# Editing a minibinder against an Activator of Hsp90 ATPase homologue domain

The target was a bacterial Activator of Hsp90 ATPase homologue 1/2-like C-terminal domain-containing protein.

Target sequence: MNKAAENAKVEPFVISRTFDAPRELVFKVFTDPEHMKHWWGPKGFKVIAAEMDLRPGGTFHYGMQAPDGSTMWGRFVYREISAPDRVVFISSFSDAEGGLTRHPMAPGWPMEMLTVFAFEEIDDGRTKLNVTSSAYNASDEEIATFEKGYPSMTQGWGGTLEQLGTYLASVQKP

Starting minibinder: SRRREQFRELSELIDEAARRYGELSLREKLAYMRRFLKYLFKDPELFDRLSPEQQEIYRKIAARLTEEAKKRGLFGF

Computed backbone of the complex, before any changes:
């Protein structure tokens, strides 16, 4: 965590995983909605909508359906796209029309998070993904809630990145 | 007034959820919370005007949804 960015002792959420796929492919499956439909979201959720305008100031708006049929919507507003190295965006929960809203299952959660996907080429054919997320424009209470949520974020992201690994293997099959 | 109308609508919605609380599924609780949030996002001060009983219903629904979100790992999306 950059101490100057928080002006306190708050560290961002971080999770990293290595994938047996070239960096260009990993970057592509994060930046193409037709790929993201197959792996994006917590385990058990199905992507039911995905529209992406991949440019600074553009949005990625998606809908997900839980096993019980309920839906959750989210969006990215892109800040930086540096292929194939990194993507920076503001993520938030949204309504089905793309409007900003609070997390409907956790109203005390920050409305917005600054998130970074960083893609590092490790070996020939392997990529390390680093995901960093910080509360953005958040009250002190929302920041505290965010930090208490790190174990749940690890669980959710862990499941999502496991699905990504499976998806990457599937699209590399002859 | 617009604020008075918005408060009346939110108040009635919470009262409806309260009457049904013991029979609400998780999906129905989520649907109610989405509707509550449309009012409270637009005008957060409406919450302070709710009765203690109405505030408690909101908090019970929020707590149950938050517990489930925690179990499902839904923070961060």
């Amino acid at each position: 965590m950059n101490k100057a960015a928080e002006n306190a002792k708050v560290e961002p959420f971080v999770i990293s995983r290595t994938f047996d796929a070239p960096r260009e492919l990993v970057f592509k499956v994060f930046t193409d909605p037709e790929h993201m439909k197959h792996w994006w979201g917590p385990k058990g959720f199905k992507v039911i909508a995905a529209e992406m305008d991949l440019r600074p100031g553009g949005t990625f708006h998606y809908g997900m359906q839980a096993p019980d049929g309920s839906t959750m919507w989210g969006r990215f507003v892109y800040r930086e796209i540096s292929a194939p190295d990194r993507v920076v965006f503001i993520s938030s929960f949204s309504d089905a029309e793309g409007g900003l809203t609070r997390h409907p299952m956790a109203p005390g959660w920050p409305m917005e998070m600054l998130t970074v996907f960083a893609f590092e080429e490790i070996d020939d054919g392997r990529t390390k993904l680093n995901v960093t997320s910080s509360a953005y424009n958040a009250s002190d209470e929302e920041i505290a809630t965010f930090e208490k949520g790190y174990p749940s974020m690890t669980q959710g992201w862990g499941g999502t990145l496991e699905q990504l690994g499976t998806y990457l293997a599937s699209v590399q099959k002859p | 007034s617009r604020r008075r109308e918005q408060f009346r609508e939110l108040s009635e919605l919470i009262d409806e959820a309260a009457r049904r609380y013991g029979e609400l599924s998780l999906r129905e609780k989520l649907a109610y919370m989405r509707r509550f949030l449309k009012y409270l996002f637009k005008d957060p001060e409406l919450f302070d005007r709710l009765s203690p009983e109405q505030q408690e219903i909101y908090r019970k629904i929020a707590a149950r949804l938050t517990e489930e979100a925690k179990k499902r790992g839904l923070f961060g999306f």

All structures and binding outcomes described here were computed, and none was measured.

## Step 1: L30V

The L30V variant was built from the starting design and was predicted to be neither a stronger nor a weaker binder. L30, in the binder's second helix, lay against target P104 and M105. The shorter valine kept M105 but no longer reached P104, a loss that seemed to matter little. The starting design remained the incumbent, the best so far.

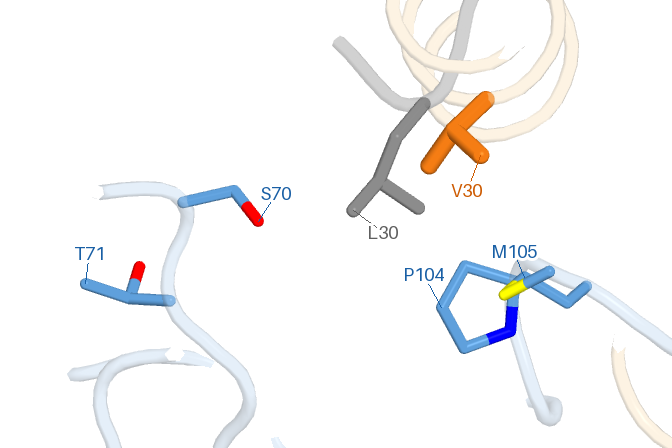
L30V near target T71, P104 and M105, with the old side chain in gray, the new one in orange and target residues in blue. Only one of the repeated predictions is pictured each time, with dashes for its possible hydrogen bonds; the discussion ignores those that don't recur across predictions.

## Step 2: L74P

With L74P, the binder was expected to bind far less tightly. L74, in the binder's C-terminal loop, rested on target P42 and F45, and its backbone hydrogen-bonded to H103. The variant could not be placed reliably on the target. Proline lacks an amide hydrogen, restricts the backbone and has less reach than leucine, so it may have upset both kinds of contact.

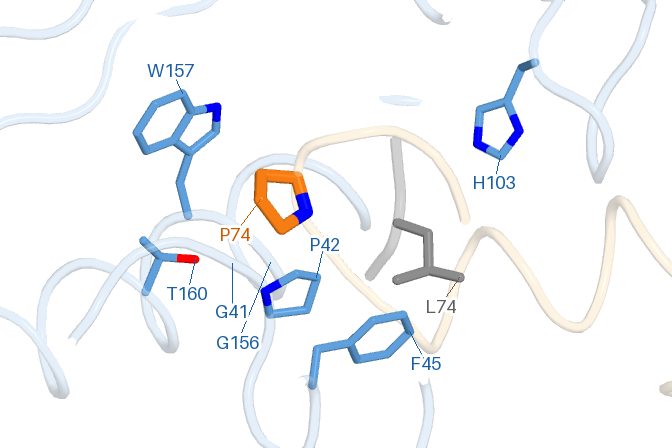
L74P, overlaid on the earlier design's pose, near target P42, F45 and H103.

## Step 3: G73T

For G73T, the predicted verdict was strongly detrimental. Binder G73, at the start of the same loop, only grazed target P42, S152, Q155 and G156, yet threonine left the model without a trustworthy binding pose. Glycine fits tight spaces and allows backbone angles that a β-branched residue resists. Either property could have mattered here.

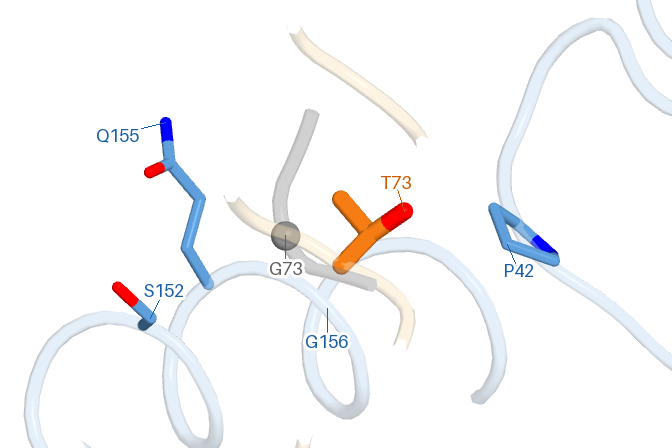
G73T near target P42, S152, Q155 and G156.

## Step 4: F75Y

The next model carried F75Y, which appeared to impair binding. In the binder's terminal loop, F75 sat against target A106, W109, G149 and S152, and tyrosine kept the same partners. The contacts therefore did not explain the decline, though the added hydroxyl may have been awkward to accommodate without a new hydrogen bond.

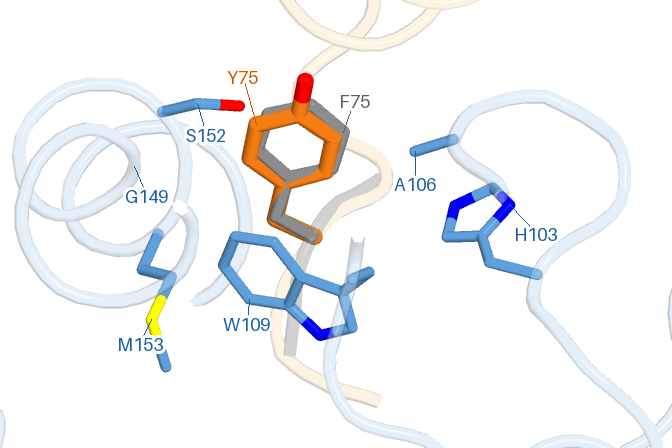
F75Y among target A106, W109, G149 and S152.

## Step 5: R34Q

When R34Q was tried, modelled binding rose. R34, in the binder's second helix, hydrogen-bonded to the backbone of target T71 and leaned on P104, and glutamine did both as well. Elsewhere, binder M33 and L37 gained contact with P104, and F41 with target L100. Replacing the bulky arginine perhaps let the helix settle closer. This variant became the incumbent.

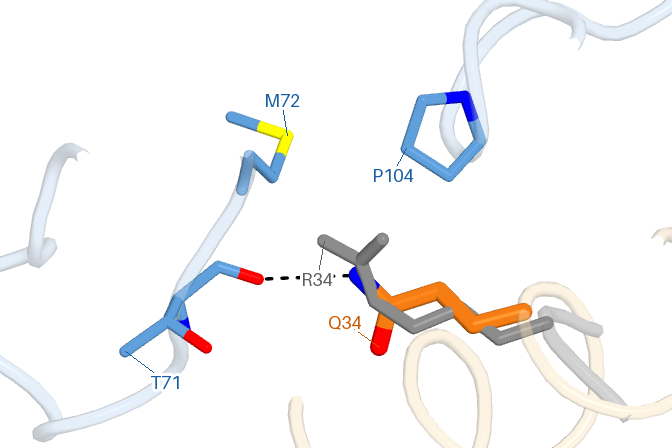
R34Q beside target T71, M72 and P104.

## Step 6: M33V

With M33V, predicted binding weakened sharply. M33, in the binder's second helix, spanned target P104 and P107, whereas valine reached only P104. Binder R27 also lost touch with target G69. A long, flexible, nonpolar side chain seemed suited to covering both proline rings, and valine's poorer fit to helices may have added to the cost.

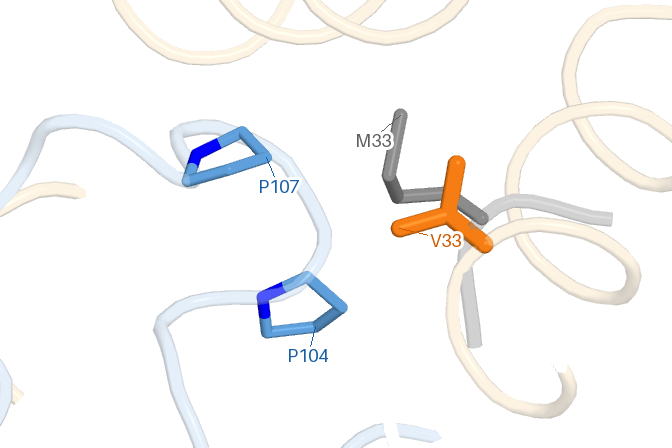
M33V beside target P104 and P107.

## Step 7: K70M

Built from the incumbent, the K70M variant was predicted to bind about equally well. Position 70, in the binder's fourth helix, hydrogen-bonded to target S152 through its backbone, and methionine kept that bond while adding contact with G149.

Binder F75 traded target G149 for H103, and the backbone of binder G76 gained a hydrogen bond to W157. Meanwhile, binder R27 lost target G69 and binder F77 lost G41. Gains and losses may have cancelled, and the edit was not kept.

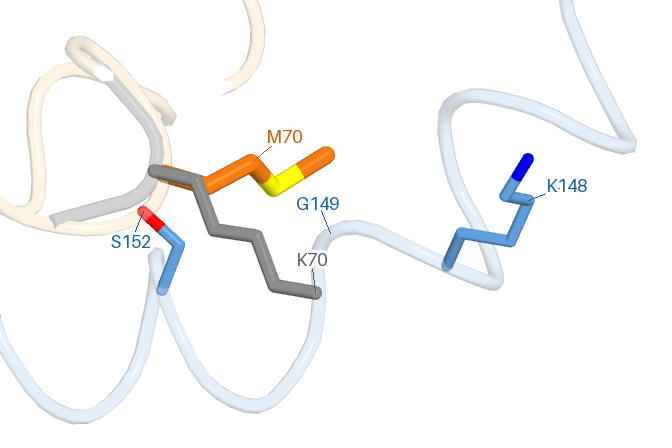
K70M near target K148, G149 and S152.

## Step 8: G73Q

With G73Q, the binder was expected to hold the target less tightly. Where the loop glycine had only brushed target S152, Q155 and G156, glutamine pressed against Q155. Binder F75 exchanged target G149 for H103 and M153, and F77 picked up M64.

However, the backbone hydrogen bonds from binder K70 and K71 to target S152 and Q155 disappeared. Together with G73T, this suggested that a side chain here disturbed how the end of the fourth helix met the target.

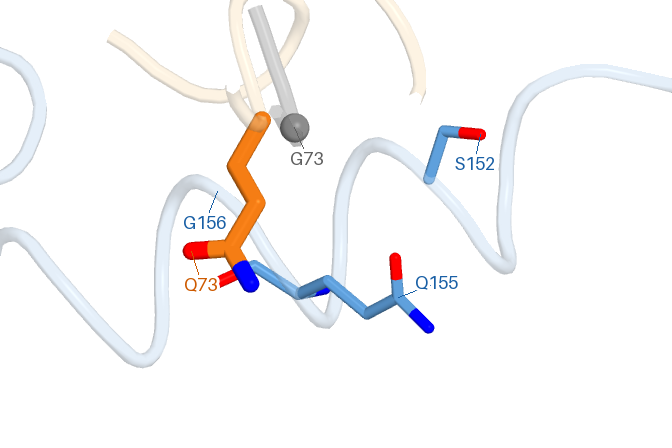
G73Q near target S152, Q155 and G156.

## Step 9: A69M

The computed verdict on A69M was severely detrimental. A69, in the binder's fourth helix, lay directly against target M105. With methionine there, no dependable pose emerged. The small alanine probably left room for the target's own methionine, which a longer side chain would have crowded.

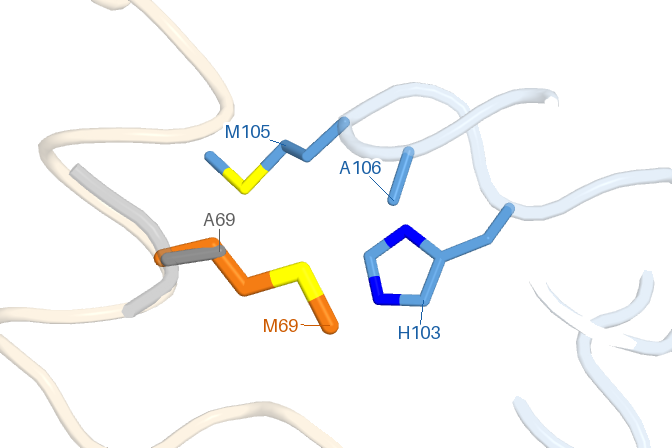
A69M near target H103, M105 and A106.

## Step 10: L30H

In the model, L30H appeared to impair binding. Histidine touched target P104 and M105 just as leucine had from the second helix, but binder L74 lost its contact with M105. Since valine had been tolerated, the problem was plausibly the presence of a rigid, polar ring on a nonpolar patch.

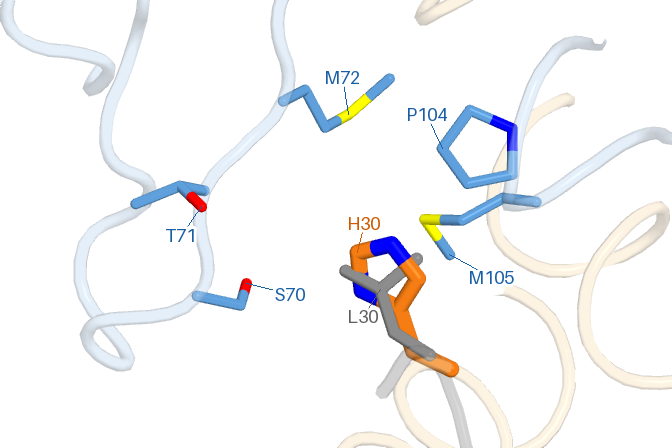
L30H near target T71, P104 and M105.

## Step 11: A62W

On trying A62W, binding dropped according to the model. A62, in the binder's fourth helix, touched target P107. Tryptophan touched it too, but binder M33 no longer did. The large ring may have displaced the methionine, echoing the loss of that same contact with M33V.

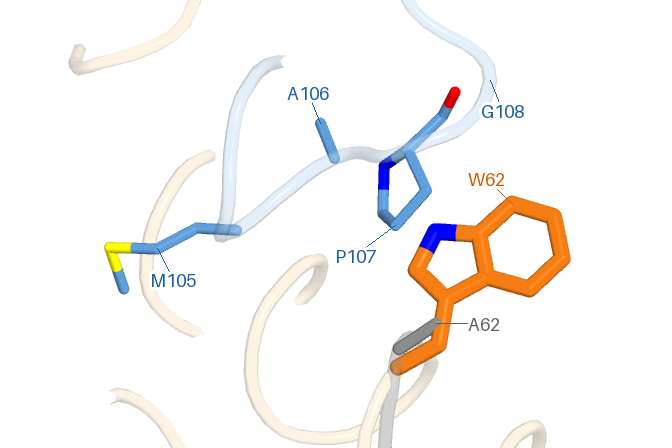
A62W near target A106, P107 and G108.

## Step 12: F77E

With F77E, predicted binding weakened. The binder's last residue, F77, nestled among target W40, G41, P42, G156 and T160. Glutamate kept W40, touched W157 and hydrogen-bonded to T160, but gave up G41, P42 and G156. Binder F75 swapped target G149 for H103, and the G76 backbone bonded to W157.

The new hydrogen bonds apparently did not make up for replacing a broad aromatic ring with a charge in a largely nonpolar site.

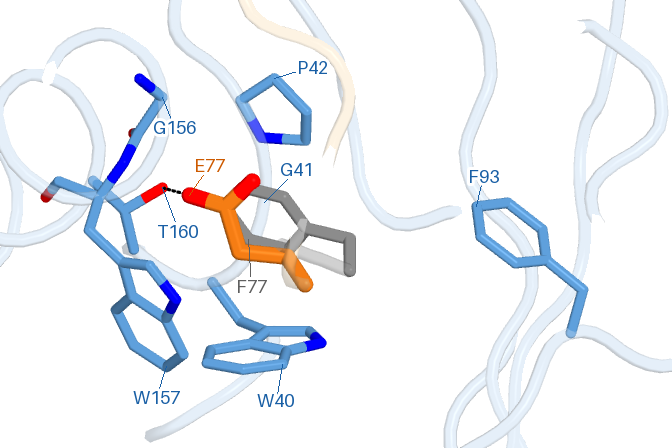
F77E among target W40, G41, P42, G156, W157 and T160.

## Step 13: L65P

The L65P variant, made from the incumbent, was predicted to be by far the weaker binder. L65 reached from the binder's fourth helix to target M105, and the proline variant had no convincing pose. Proline inside a helix breaks backbone hydrogen bonding, so the edit may have distorted the helix as well as removing leucine's fit against M105.

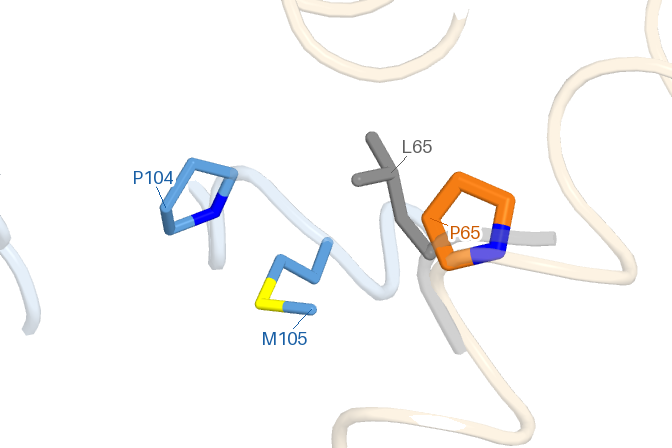
L65P beside target P104 and M105.

## Step 14: L65Y

With L65Y, much looser binding was expected. Once again the complex could not be modelled with confidence. Tyrosine is far more compatible with a helix than proline, so helix breaking could not account for both results. More likely, the space beside target M105 suited leucine's size and shape, and a long phenol ring fitted badly.

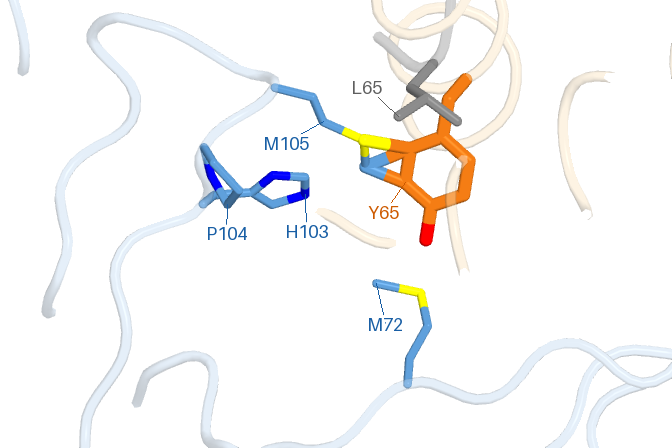
L65Y near target M72, H103, P104 and M105.

## Step 15: F75L

The predicted verdict on F75L was beneficial. In the incumbent's terminal loop, F75 contacted target A106, W109, G149 and S152, with a backbone hydrogen bond to W109. Leucine kept that bond and the packing on W109 and S152, while giving up A106 and G149.

The contacts alone did not explain the gain. Since the larger tyrosine had fared worse than phenylalanine, a smaller nonpolar side chain may simply have fitted with less strain. F75L joined R34Q in the incumbent.

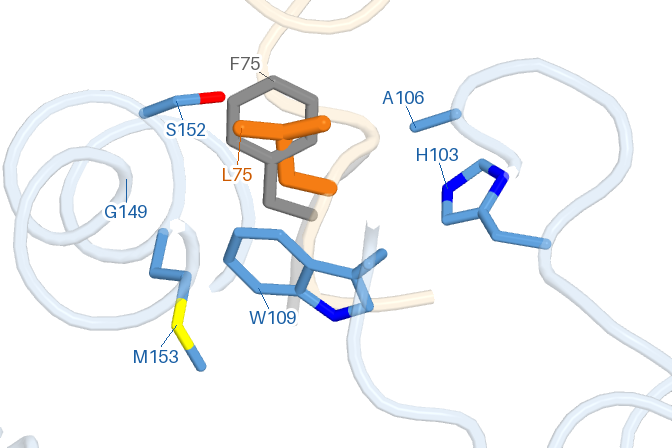
F75L among target A106, W109, G149 and S152.

## Step 16: Q34K

Modelled next, Q34K appeared to leave binding essentially unaffected. Like glutamine, lysine reached from the second helix to hydrogen-bond with the backbone of target T71 and lie on P104, although binder L37 lost P104. Because lysine restored the positive charge at no evident cost, the earlier gain probably owed more to removing arginine's bulky tip than its charge. Glutamine stayed.

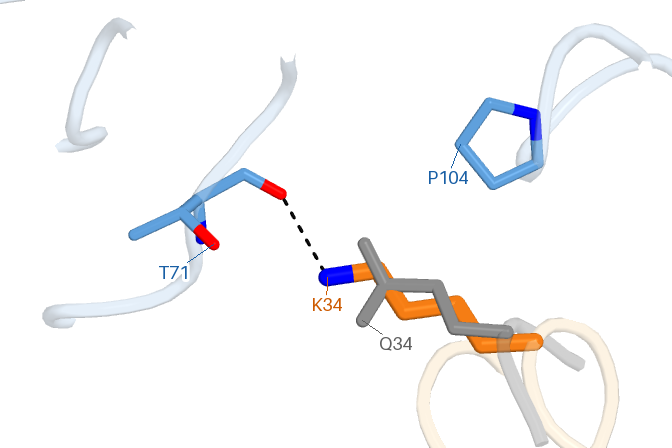
Q34K beside target T71 and P104.

## Step 17: F41V

With F41V in place, binding rose in the model. F41, in the binder's second helix, touched target L100, T101 and M111, whereas valine touched only T101. The lost contacts offered no explanation for the improvement, though the ring may have been too bulky for this edge of the interface. F41V was carried into the incumbent.

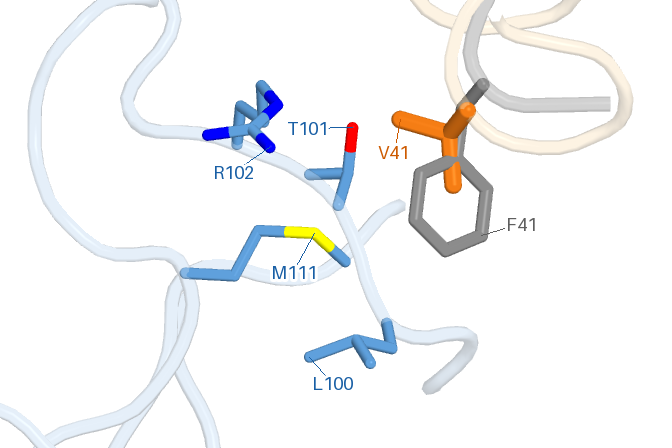
F41V near target L100, T101 and M111.

## Step 18: L37K

With L37K, computed binding weakened greatly. L37, in the binder's second helix, lay across target R102 and P104. Lysine replaced that packing with a hydrogen bond to the R102 backbone. Binder L30 and M33 both lost P104, Q34 moved its hydrogen bond from the T71 backbone to that of P104, and binder Y58 gained target P107.

A positive charge near R102 seemingly unsettled the nonpolar cluster around P104, and the edit was not kept.

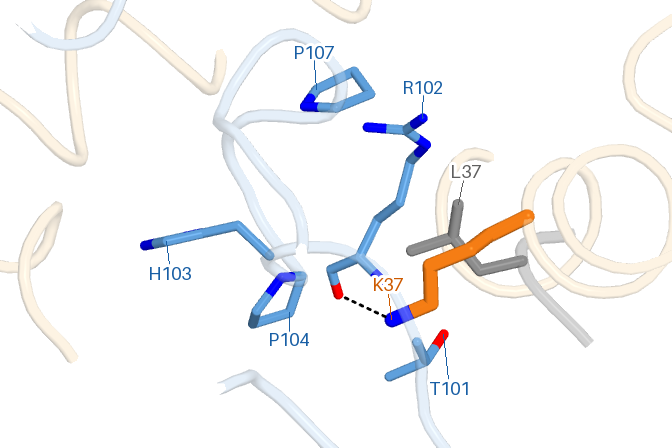
L37K near target R102, P104 and P107.

## The final design

The best design overall carried R34Q, F75L and F41V. It had a confidently modelled interface and was predicted to bind far better than the starting design.

Final sequence: SRRREQFRELSELIDEAARRYGELSLREKLAYMQRFLKYLVKDPELFDRLSPEQQEIYRKIAARLTEEAKKRGLLGF

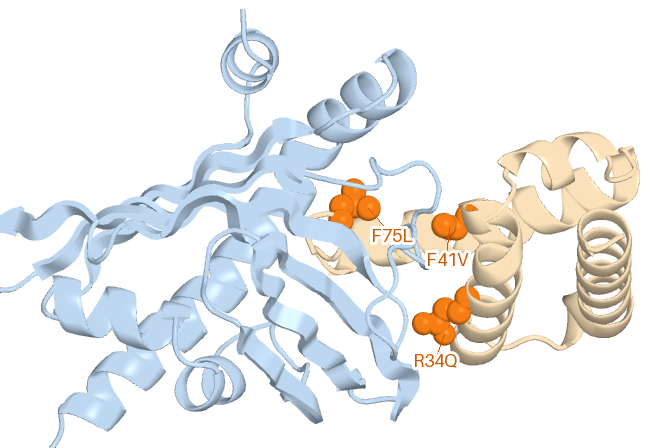
The whole final complex, with the target in pale blue, the binder in pale orange and the side chains that differ from the start as orange spheres.

## What this target wants from a binder

The predictions favored close nonpolar packing around the target loop from R102 to P107. On the binder's second helix, that meant leucine or valine at 30, the long methionine at 33 and leucine at 37. Position 34 did best with a slender hydrogen-bond donor, glutamine or lysine, directed at the backbone of target T71. At 41, the compact valine was preferred to phenylalanine.

On the binder's fourth helix, the models favored small alanines at 62 and 69, facing target P107 and M105, and leucine at 65. Binder T66 and K71, never edited, hydrogen-bonded to target M105 and Q155, respectively. Position 70 bonded to S152 through its backbone and accepted either lysine or methionine.

In the binder's terminal loop, the predictions favored glycine at 73, leucine at 74 against target P42 and F45, and leucine at 75 against W109. At 77 they preferred phenylalanine, lying among target W40, P42 and T160.

The models argued against proline at binder positions 65 and 74, added bulk at 62, 65, 69, 73 and 75, and a short side chain at 33. They also disfavored polar or charged replacements at 30, 37 and 77. Fit appeared to matter more than extra contacts, as every retained edit made a side chain smaller.